Client: This site on a DJ-1 family protein mixes charged side chains, exposed backbone and hydrophobic patches. How does a 92-residue minibinder cover the greasy parts without stranding the polar ones?

The target is: MNTSYVFLADGFEEVEALTVVDVMRRAGMEVSTVSIADKLNVKGAHGVEVMADKLIAETDTTDAEWLIVPGGMPGATNLAACDALNDALQKHWLKQGKIASICASPAVVLAPLDIIRGQNATCYPSFKADLEKGGATYVDMRVVESGNLITSNGPSSAFVFAFAIVAASMGEDVASSVASGMLV

The starting binder is: MKIKKEGNKYTVIAKYKDKKGKEYTMLMTLTKKSKGKFDFKLDKLNSKGEIAYYVNSVINIDLDKIEEALKLNGYDEAAEAVKIIKKEDKKQ

Predicted complex (target, then binder):
Amino acid sequence: MNTSYVFLADGFEEVEALTVVDVMRRAGMEVSTVSIADKLNVKGAHGVEVMADKLIAETDTTDAEWLIVPGGMPGATNLAACDALNDALQKHWLKQGKIASICASPAVVLAPLDIIRGQNATCYPSFKADLEKGGATYVDMRVVESGNLITSNGPSSAFVFAFAIVAASMGEDVASSVASGMLV
Amino acid sequence: MKIKKEGNKYTVIAKYKDKKGKEYTMLMTLTKKSKGKFDFKLDKLNSKGEIAYYVNSVINIDLDKIEEALKLNGYDEAAEAVKIIKKEDKKQ
């Protein structure tokens, strides 16, 4: 099974990013956190500082399973400004790779890259217009699956977002088993 | 699909398929709050028929919005159950 990558920028949403990492690792998936900056320490939007596993400059995503784009402000804006991440996302999408994005990031990061055009997707409600401008059909659900794209709408949905990612790669029985072990 | 009504609450067992055609089961709960307004919950079930985890929950929402969202997310059987419940609710 190939490694999945969760991209972290200063201002990232702690609940969204860390929940995805935790749940995917419980499922037995290989997950690496990637700082988009030149240092491994990344400070979240609510002041939780984490040490990422890798720097983006030292990360080859060619054979990635999932590229995962958390939300948070200014986290999403900082992710969108990262050319290395934008390039990785576009290459991954063009070869029908799996992408997941939550909260502001479907609208702030994916829409400008033309990734969501023609997709059903969701995002944080205040970014609905931006999502639609990027060519997606907005779906008012916590998690939306559209081909190789999974999107979600915010921090309280982080668990169901993560379970959808696990289910897509490992199957519904694995997702159910992880959820049971987490007392969901 | 199976639809059960108990007072102001509808409980629906519906099937859905993944991209590979493998079939799974979900539990949808619709609780009437006022005219035209429902609390909505959607849970995926494990192979034993127990709740594995919830997928969605929304309070005080129109059934039309629930039906459309379910269709767009590929939950066709659950969306059909909402259509049936809309007809039943109009008789009340």
């Amino acid at each position: 099974m190939n490694t999945s990558y969760v991209f972290l920028a200063d201002g990232f949403e702690e609940v969204e990013a860390l929940t995805v990492v935790d749940v995917m690792r419980r499922a037995g998936m290989e997950v690496s956190t990637v700082s988009i900056a030149d240092k491994l320490n990344v400070k979240g939007a609510h002041g939780v500082e984490v040490m990422a596993d890798k720097l983006i400059a030292e990360t080859d995503t060619t054979d990635a399973e999932w590229l995962i784009v958390p939300g948070g402000m200014p986290g999403a804006t900082n992710l969108a400004a990262c050319d290395a991440l934008n390039d990785a996302l576009q290459k991954h999408w063009l070869k029908q790779g799996k992408i997941a994005s939550i909260c502001a990031s479907p609208a702030v990061v994916l829409a400008p890259l033309d990734i969501i055009r023609g997709q059903n997707a969701t995002c944080y409600p205040s970014f609905k217009a931006d999502l639609e401008k990027g060519g997606a059909t907005y779906v008012d659900m916590r998690v939306v699956e559209s081909g190789n794209l999974i999107t979600s709408n915010g921090p309280s949905s982080a668990f169901v977002f993560a379970f959808a990612i696990v289910a897509a790669s490992m199957g519904e029985d694995v997702a159910s088993s992880v959820a049971s072990g987490m007392l969901v | 699909m199976k639809i059960k009504k108990e007072g102001n609450k509808y409980t629906v067992i519906a099937k859905y398929k993944d991209k590979k055609g493998k079939e799974y089961t979900m539990l949808m709960t619709l609780t009437k709050k006022s005219k035209g307004k429902f609390d909505f919950k959607l849970d995926k079930l494990n192979s034993k028929g127990e709740i594995a985890y919830y997928v969605n929950s929304v309070i005080n929402i129109d059934l039309d919005k629930i039906e459309e969202a379910l269709k767009l997310n590929g939950y066709d059987e659950a969306a059909e159950a909402v259509k049936i419940i809309k007809k039943e609710d109009k008789k009340q």

Consultant: The structures and outcomes here all come from computation, with nothing measured at the bench. At the outset, the binder's fifth strand reaches from target M141 to A179, while its helix lies against target V139 and M141. Each variant is made from, and compared with, the best design so far.

Client: Binder M26, in the third strand, has no lasting contact with the target. What does M26→R do?

Consultant: It ranks better and is carried forward. R26 forms a salt bridge with target E172, while binder K44 gives up its own bridge to that glutamate and hydrogen-bonds to target S176. The gain probably comes from putting an idle position to work.

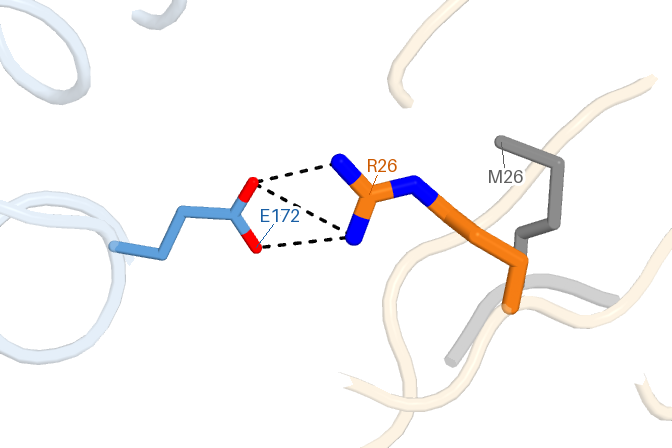
M26→R beside target E172, with the old side chain gray, the new one orange and target residues blue. Throughout, dashed lines are the polar contacts of just the one model drawn; the discussion ignores those that don't recur across predictions.

Client: Binder Y24, on the same strand, rests against target E172. How about Y24→Q?

Consultant: Computed binding goes down. Glutamine still touches E172, but binder D18 now sits close to that like charge, and binder L72 loses its contacts with target N120 and V139. Those shifts may explain the cost in this background.

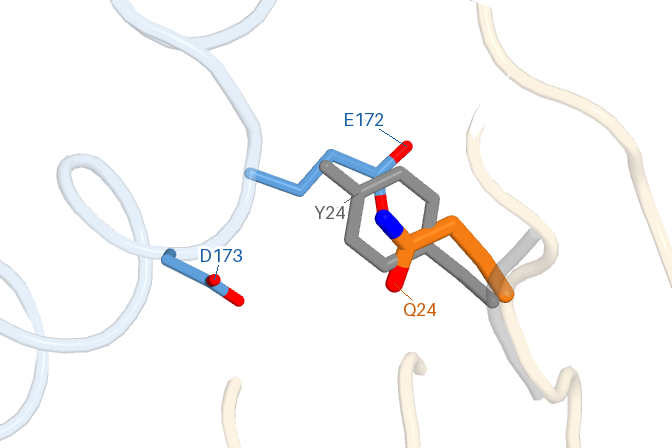
Y24→Q with target E172 and D173.

Client: And I61→F, where the binder's fifth strand only grazes target D140?

Consultant: That variant underperforms in silico. The ring lies against D140, displacing the contact made by binder V58. Despite added contacts with target M141, a nonpolar ring is likely a poor neighbor for a carboxylate.

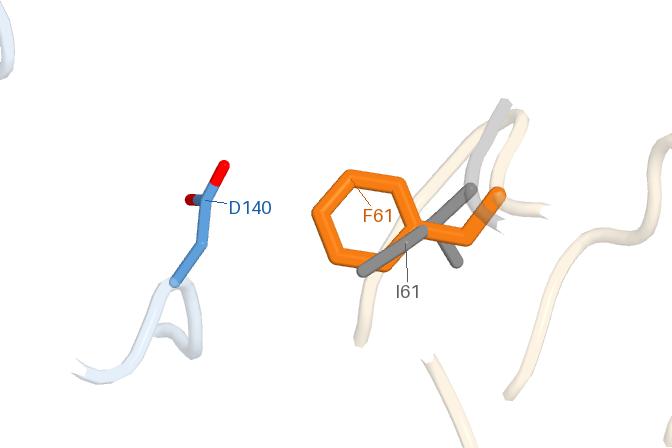
I61→F with target D140.

Client: Binder N56, also in that strand, touches target M141 and hydrogen-bonds to the backbone of R142 and V143. What happens with N56→Y?

Consultant: It ranks far worse. No reliable bound arrangement emerges, so there are no new contacts to describe. Presumably the bulky ring cannot replace a small amide fitted to the target's backbone.

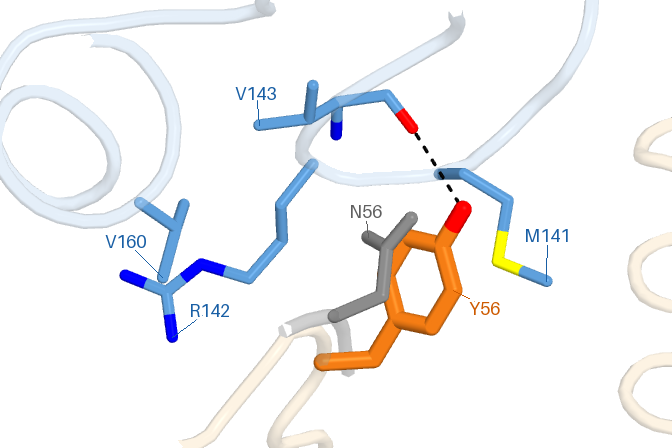
N56→Y with target M141, R142, V143 and V160.

Client: Next door, binder V55 brushes target V143 and V160. What about V55→H?

Consultant: It is expected to hurt badly. Histidine only skims V160, and binder N73 loses its hold on target V143 and V144. A larger, more polar side chain may disturb how the strand and helix sit together.

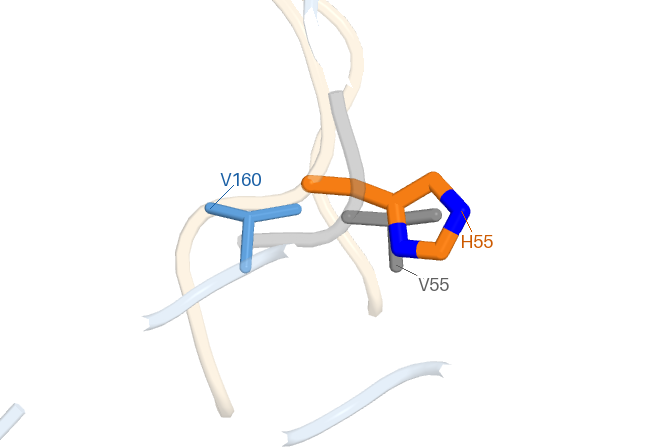
V55→H with target V160.

Client: Binder Y53, in the fifth strand, lies across target F163, A175, S176 and A179. How does Y53→I fare?

Consultant: Computed binding drops sharply, and the binder can no longer be placed with confidence. This helical surface, lined largely with small side chains, probably needs a broad ring that isoleucine cannot imitate.

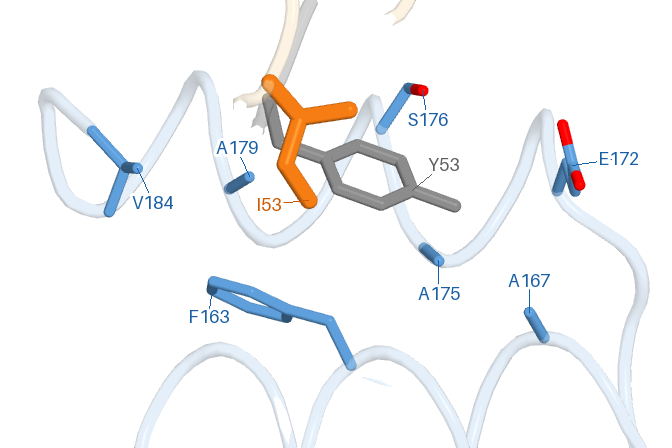
Y53→I with target F163, A167, E172, A175, S176, A179 and V184.

Client: What if binder R26, with its salt bridge to target E172, takes the mutation R26→Y?

Consultant: The variant underperforms by a wide margin in silico. Tyrosine hydrogen-bonds to E172, but the charge pairing is gone, as are binder helix contacts with target M141, V143 and V144. A neutral donor seems a poor substitute for arginine.

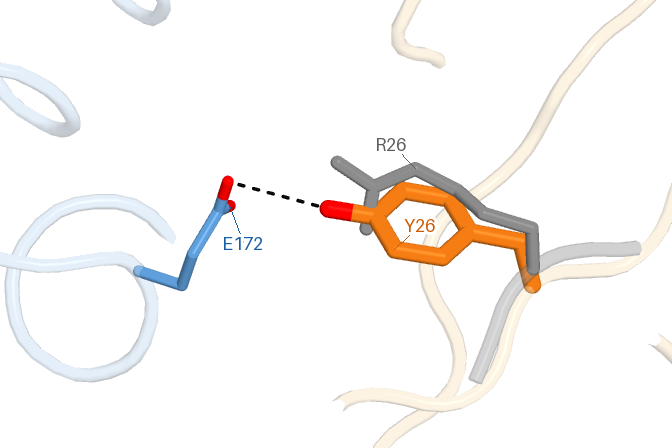
R26→Y with target E172.

Client: Binder K19 reaches from a loop to hydrogen-bond with the backbone of target G147. What comes of K19→Y?

Consultant: It ranks much worse. Tyrosine finds no stable contact, and binder K44 loses its bond to target S176. Lysine's flexible reach and charged tip likely suit this spot near target E145.

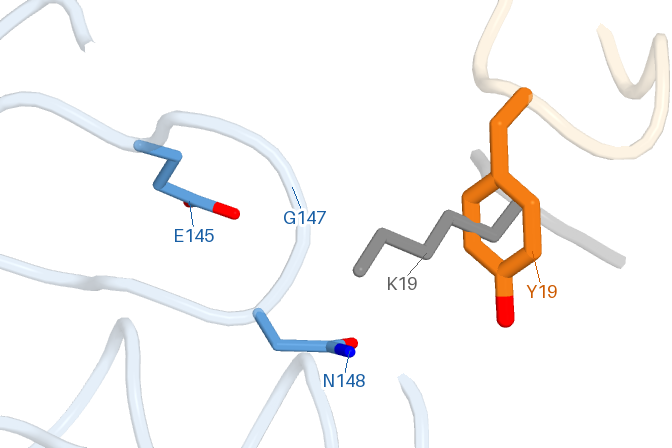
K19→Y with target E145, G147 and N148.

Client: In the fourth strand, binder K44 touches target E172 and hydrogen-bonds to S176. And K44→R?

Consultant: That is expected to hurt. Arginine forms salt bridges with target E172 and D173 and bonds to the E172 backbone, while binder N73 loses its bond to the target V143 backbone. That loss may matter, as the local contacts don't explain the result.

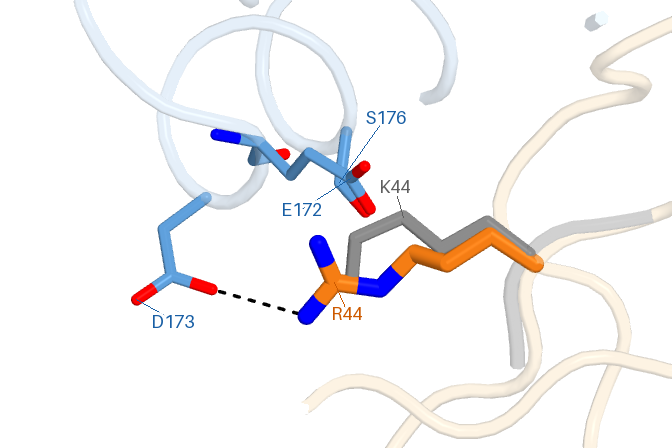
K44→R with target E172, D173 and S176.

Client: Back at binder I61, with its glancing contact on target D140, what does I61→Q give?

Consultant: Computed binding goes up, so Q61 joins R26 in the best design so far. Glutamine hydrogen-bonds to D140, binder S57 pairs backbone to backbone with target R142, and binder Y24 bonds to the target E172 backbone. The aspartate apparently prefers a hydrogen-bond donor to either isoleucine or phenylalanine.

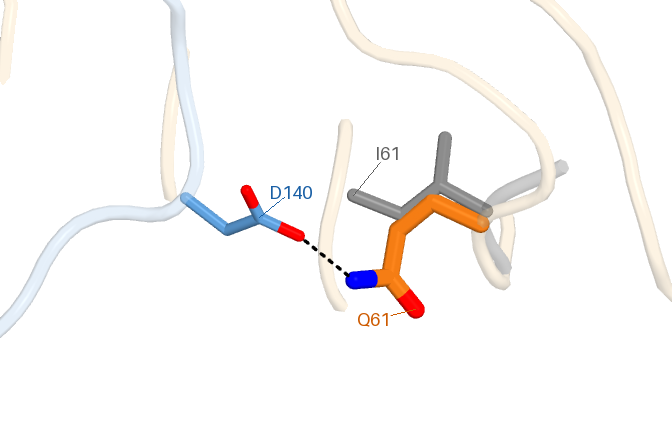
I61→Q with target D140.

Client: Binder Y24 now both touches target E172 and bonds to its backbone. How does Y24→Q do here?

Consultant: It ranks far worse. Glutamine keeps no regular contact, and binder K19 and K44 lose their bonds to target G147 and S176. In this background, the tyrosine may steady that whole side of the interface.

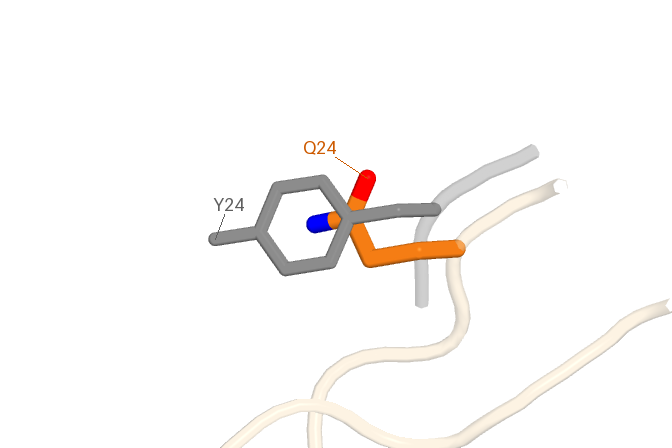
Y24→Q, with the old binder laid onto the new pose and no target residue near enough to draw.

Client: In the binder's helix, L72 touches target N120 and V139, and its backbone hydrogen-bonds to N120. What about L72→V?

Consultant: It underperforms in silico. Valine still touches both residues, but the hydrogen bond disappears. Being shorter and less suited to helices, it may shift the local backbone.

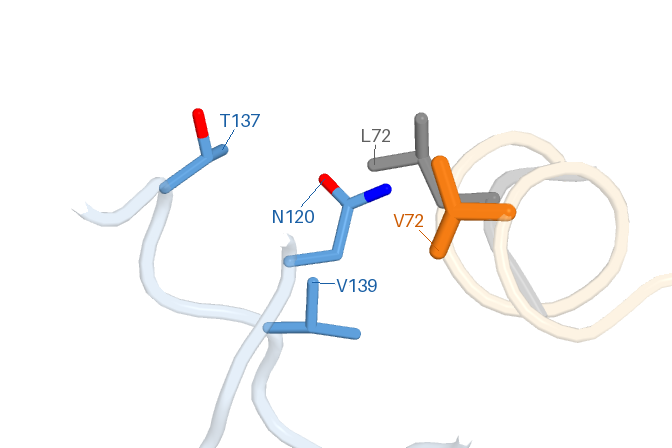
L72→V with target N120, T137 and V139.

Client: Binder K20, in a loop, just reaches target S169. What is the effect of K20→L?

Consultant: Computed binding falls. Leucine makes no persistent contact, and binder Y24 loses its bond to the target E172 backbone. The contacts offer little explanation beyond a possible indirect shift.

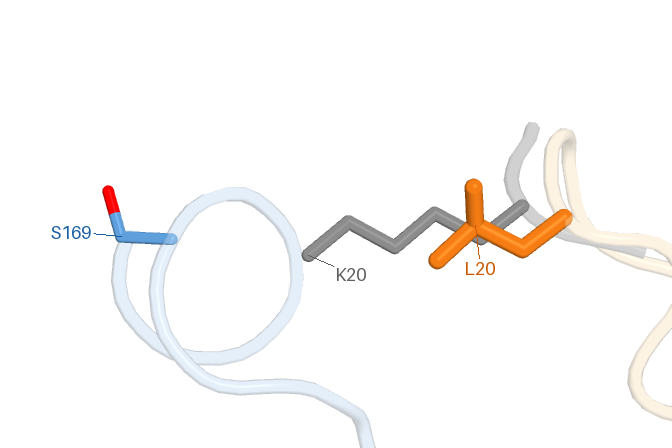
K20→L with target S169.

Client: Binder V55 now only skims target V160. How does V55→A compare?

Consultant: It ranks worse. Alanine skims V160 too, but binder K19 and Y24 lose their bonds to the target backbone, and contacts around target M141 reshuffle. Since histidine also ranks lower, valine's size and preference for strands probably support the binder's shape.

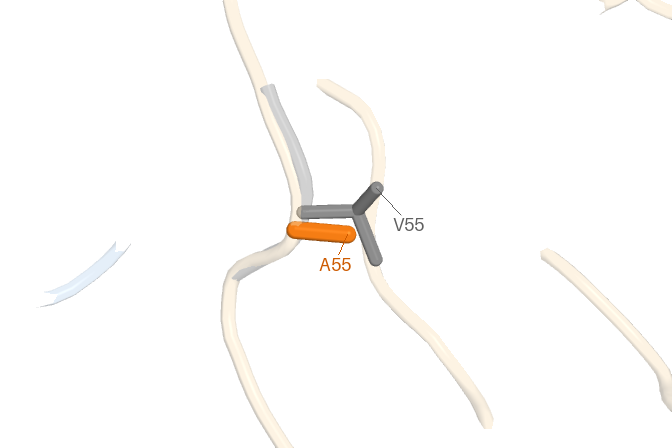
V55→A, with no target residue near enough to draw.

Client: Binder Y54, in the fifth strand, touches target V160 and R142 and hydrogen-bonds to the latter. What does Y54→E do?

Consultant: It outperforms the best design so far in silico and is kept. Glutamate forms a salt bridge with R142 while still touching V160. The charge pair likely outweighs the accompanying loss of binder Y24's bond to the target E172 backbone.

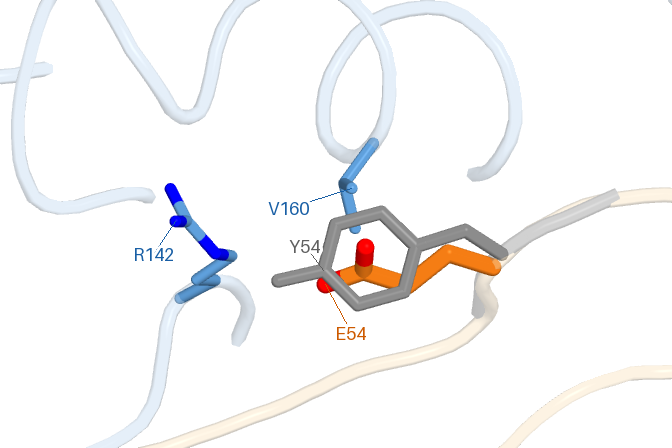
Y54→E with target R142 and V160.

Client: That leaves binder Y24 simply resting on target E172. What about Y24→A?

Consultant: Computed binding is about unchanged, and tyrosine stays. Alanine hardly reaches E172, but binder Y16 now touches and hydrogen-bonds to it, perhaps compensating.

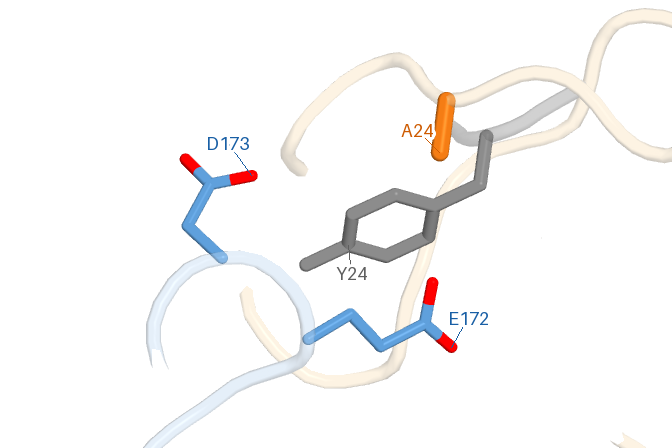
Y24→A with target E172 and D173.

Client: And Y24→Q in this background, starting from that same contact with target E172?

Consultant: It ranks about the same and is not adopted. Glutamine touches E172, and binder K20 gains contacts with target M170 and G171, while others with target S176, M141 and V139 are lost. These may cancel out. The tyrosine's value seems to depend on the rest of the binder.

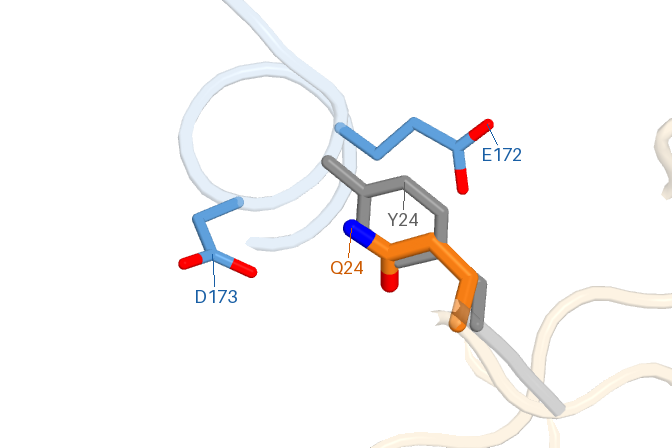
Y24→Q with target E172 and D173.

Client: Which design comes out on top?

Consultant: The one carrying M26→R, I61→Q and Y54→E, which ranks far better than the start and has a confidently predicted interface.

Its sequence is: MKIKKEGNKYTVIAKYKDKKGKEYTRLMTLTKKSKGKFDFKLDKLNSKGEIAYEVNSVINQDLDKIEEALKLNGYDEAAEAVKIIKKEDKKQ

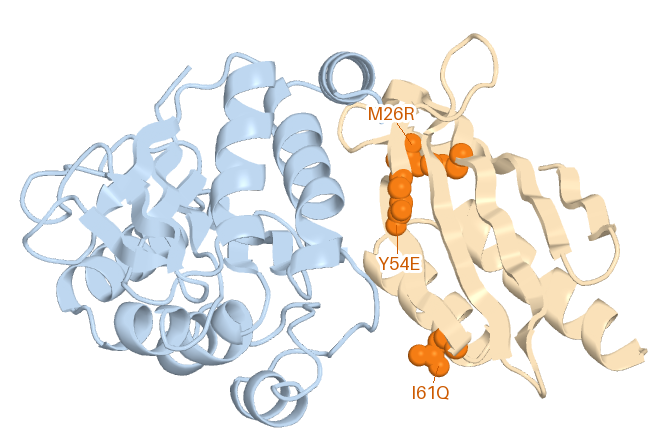
The whole final complex, with the target pale blue, the binder pale orange and side chains that differ from the start as orange spheres.

Client: So what does this target want from a binder?

Consultant: The predictions favor a matched partner for its exposed charges: arginine at binder position 26 for target E172, glutamate at 54 for target R142, and glutamine at 61 for target D140.

They also favor keeping the binder's aromatic Y53 on the patch around target F163 and A179, the small amide of N56 against the backbone of target R142 and V143, and K19 reaching the backbone of target G147. Binder K44, V55, L72 and K20 each rank above the replacements tried. In the modelled complex, binder F40, A69 and L70 surround target M141, and binder N73 bonds to the backbone of target V143 and E145, though no variant tests those positions.

The predictions argue against bulky rings at binder positions 19, 55, 56 and 61, against losing the ring at 53, and against trading away the charge at 26. Position 24 tolerates change only in the background containing E54. Extra local contacts are no guarantee of better computed binding, especially when hydrogen bonds to the target's backbone disappear elsewhere.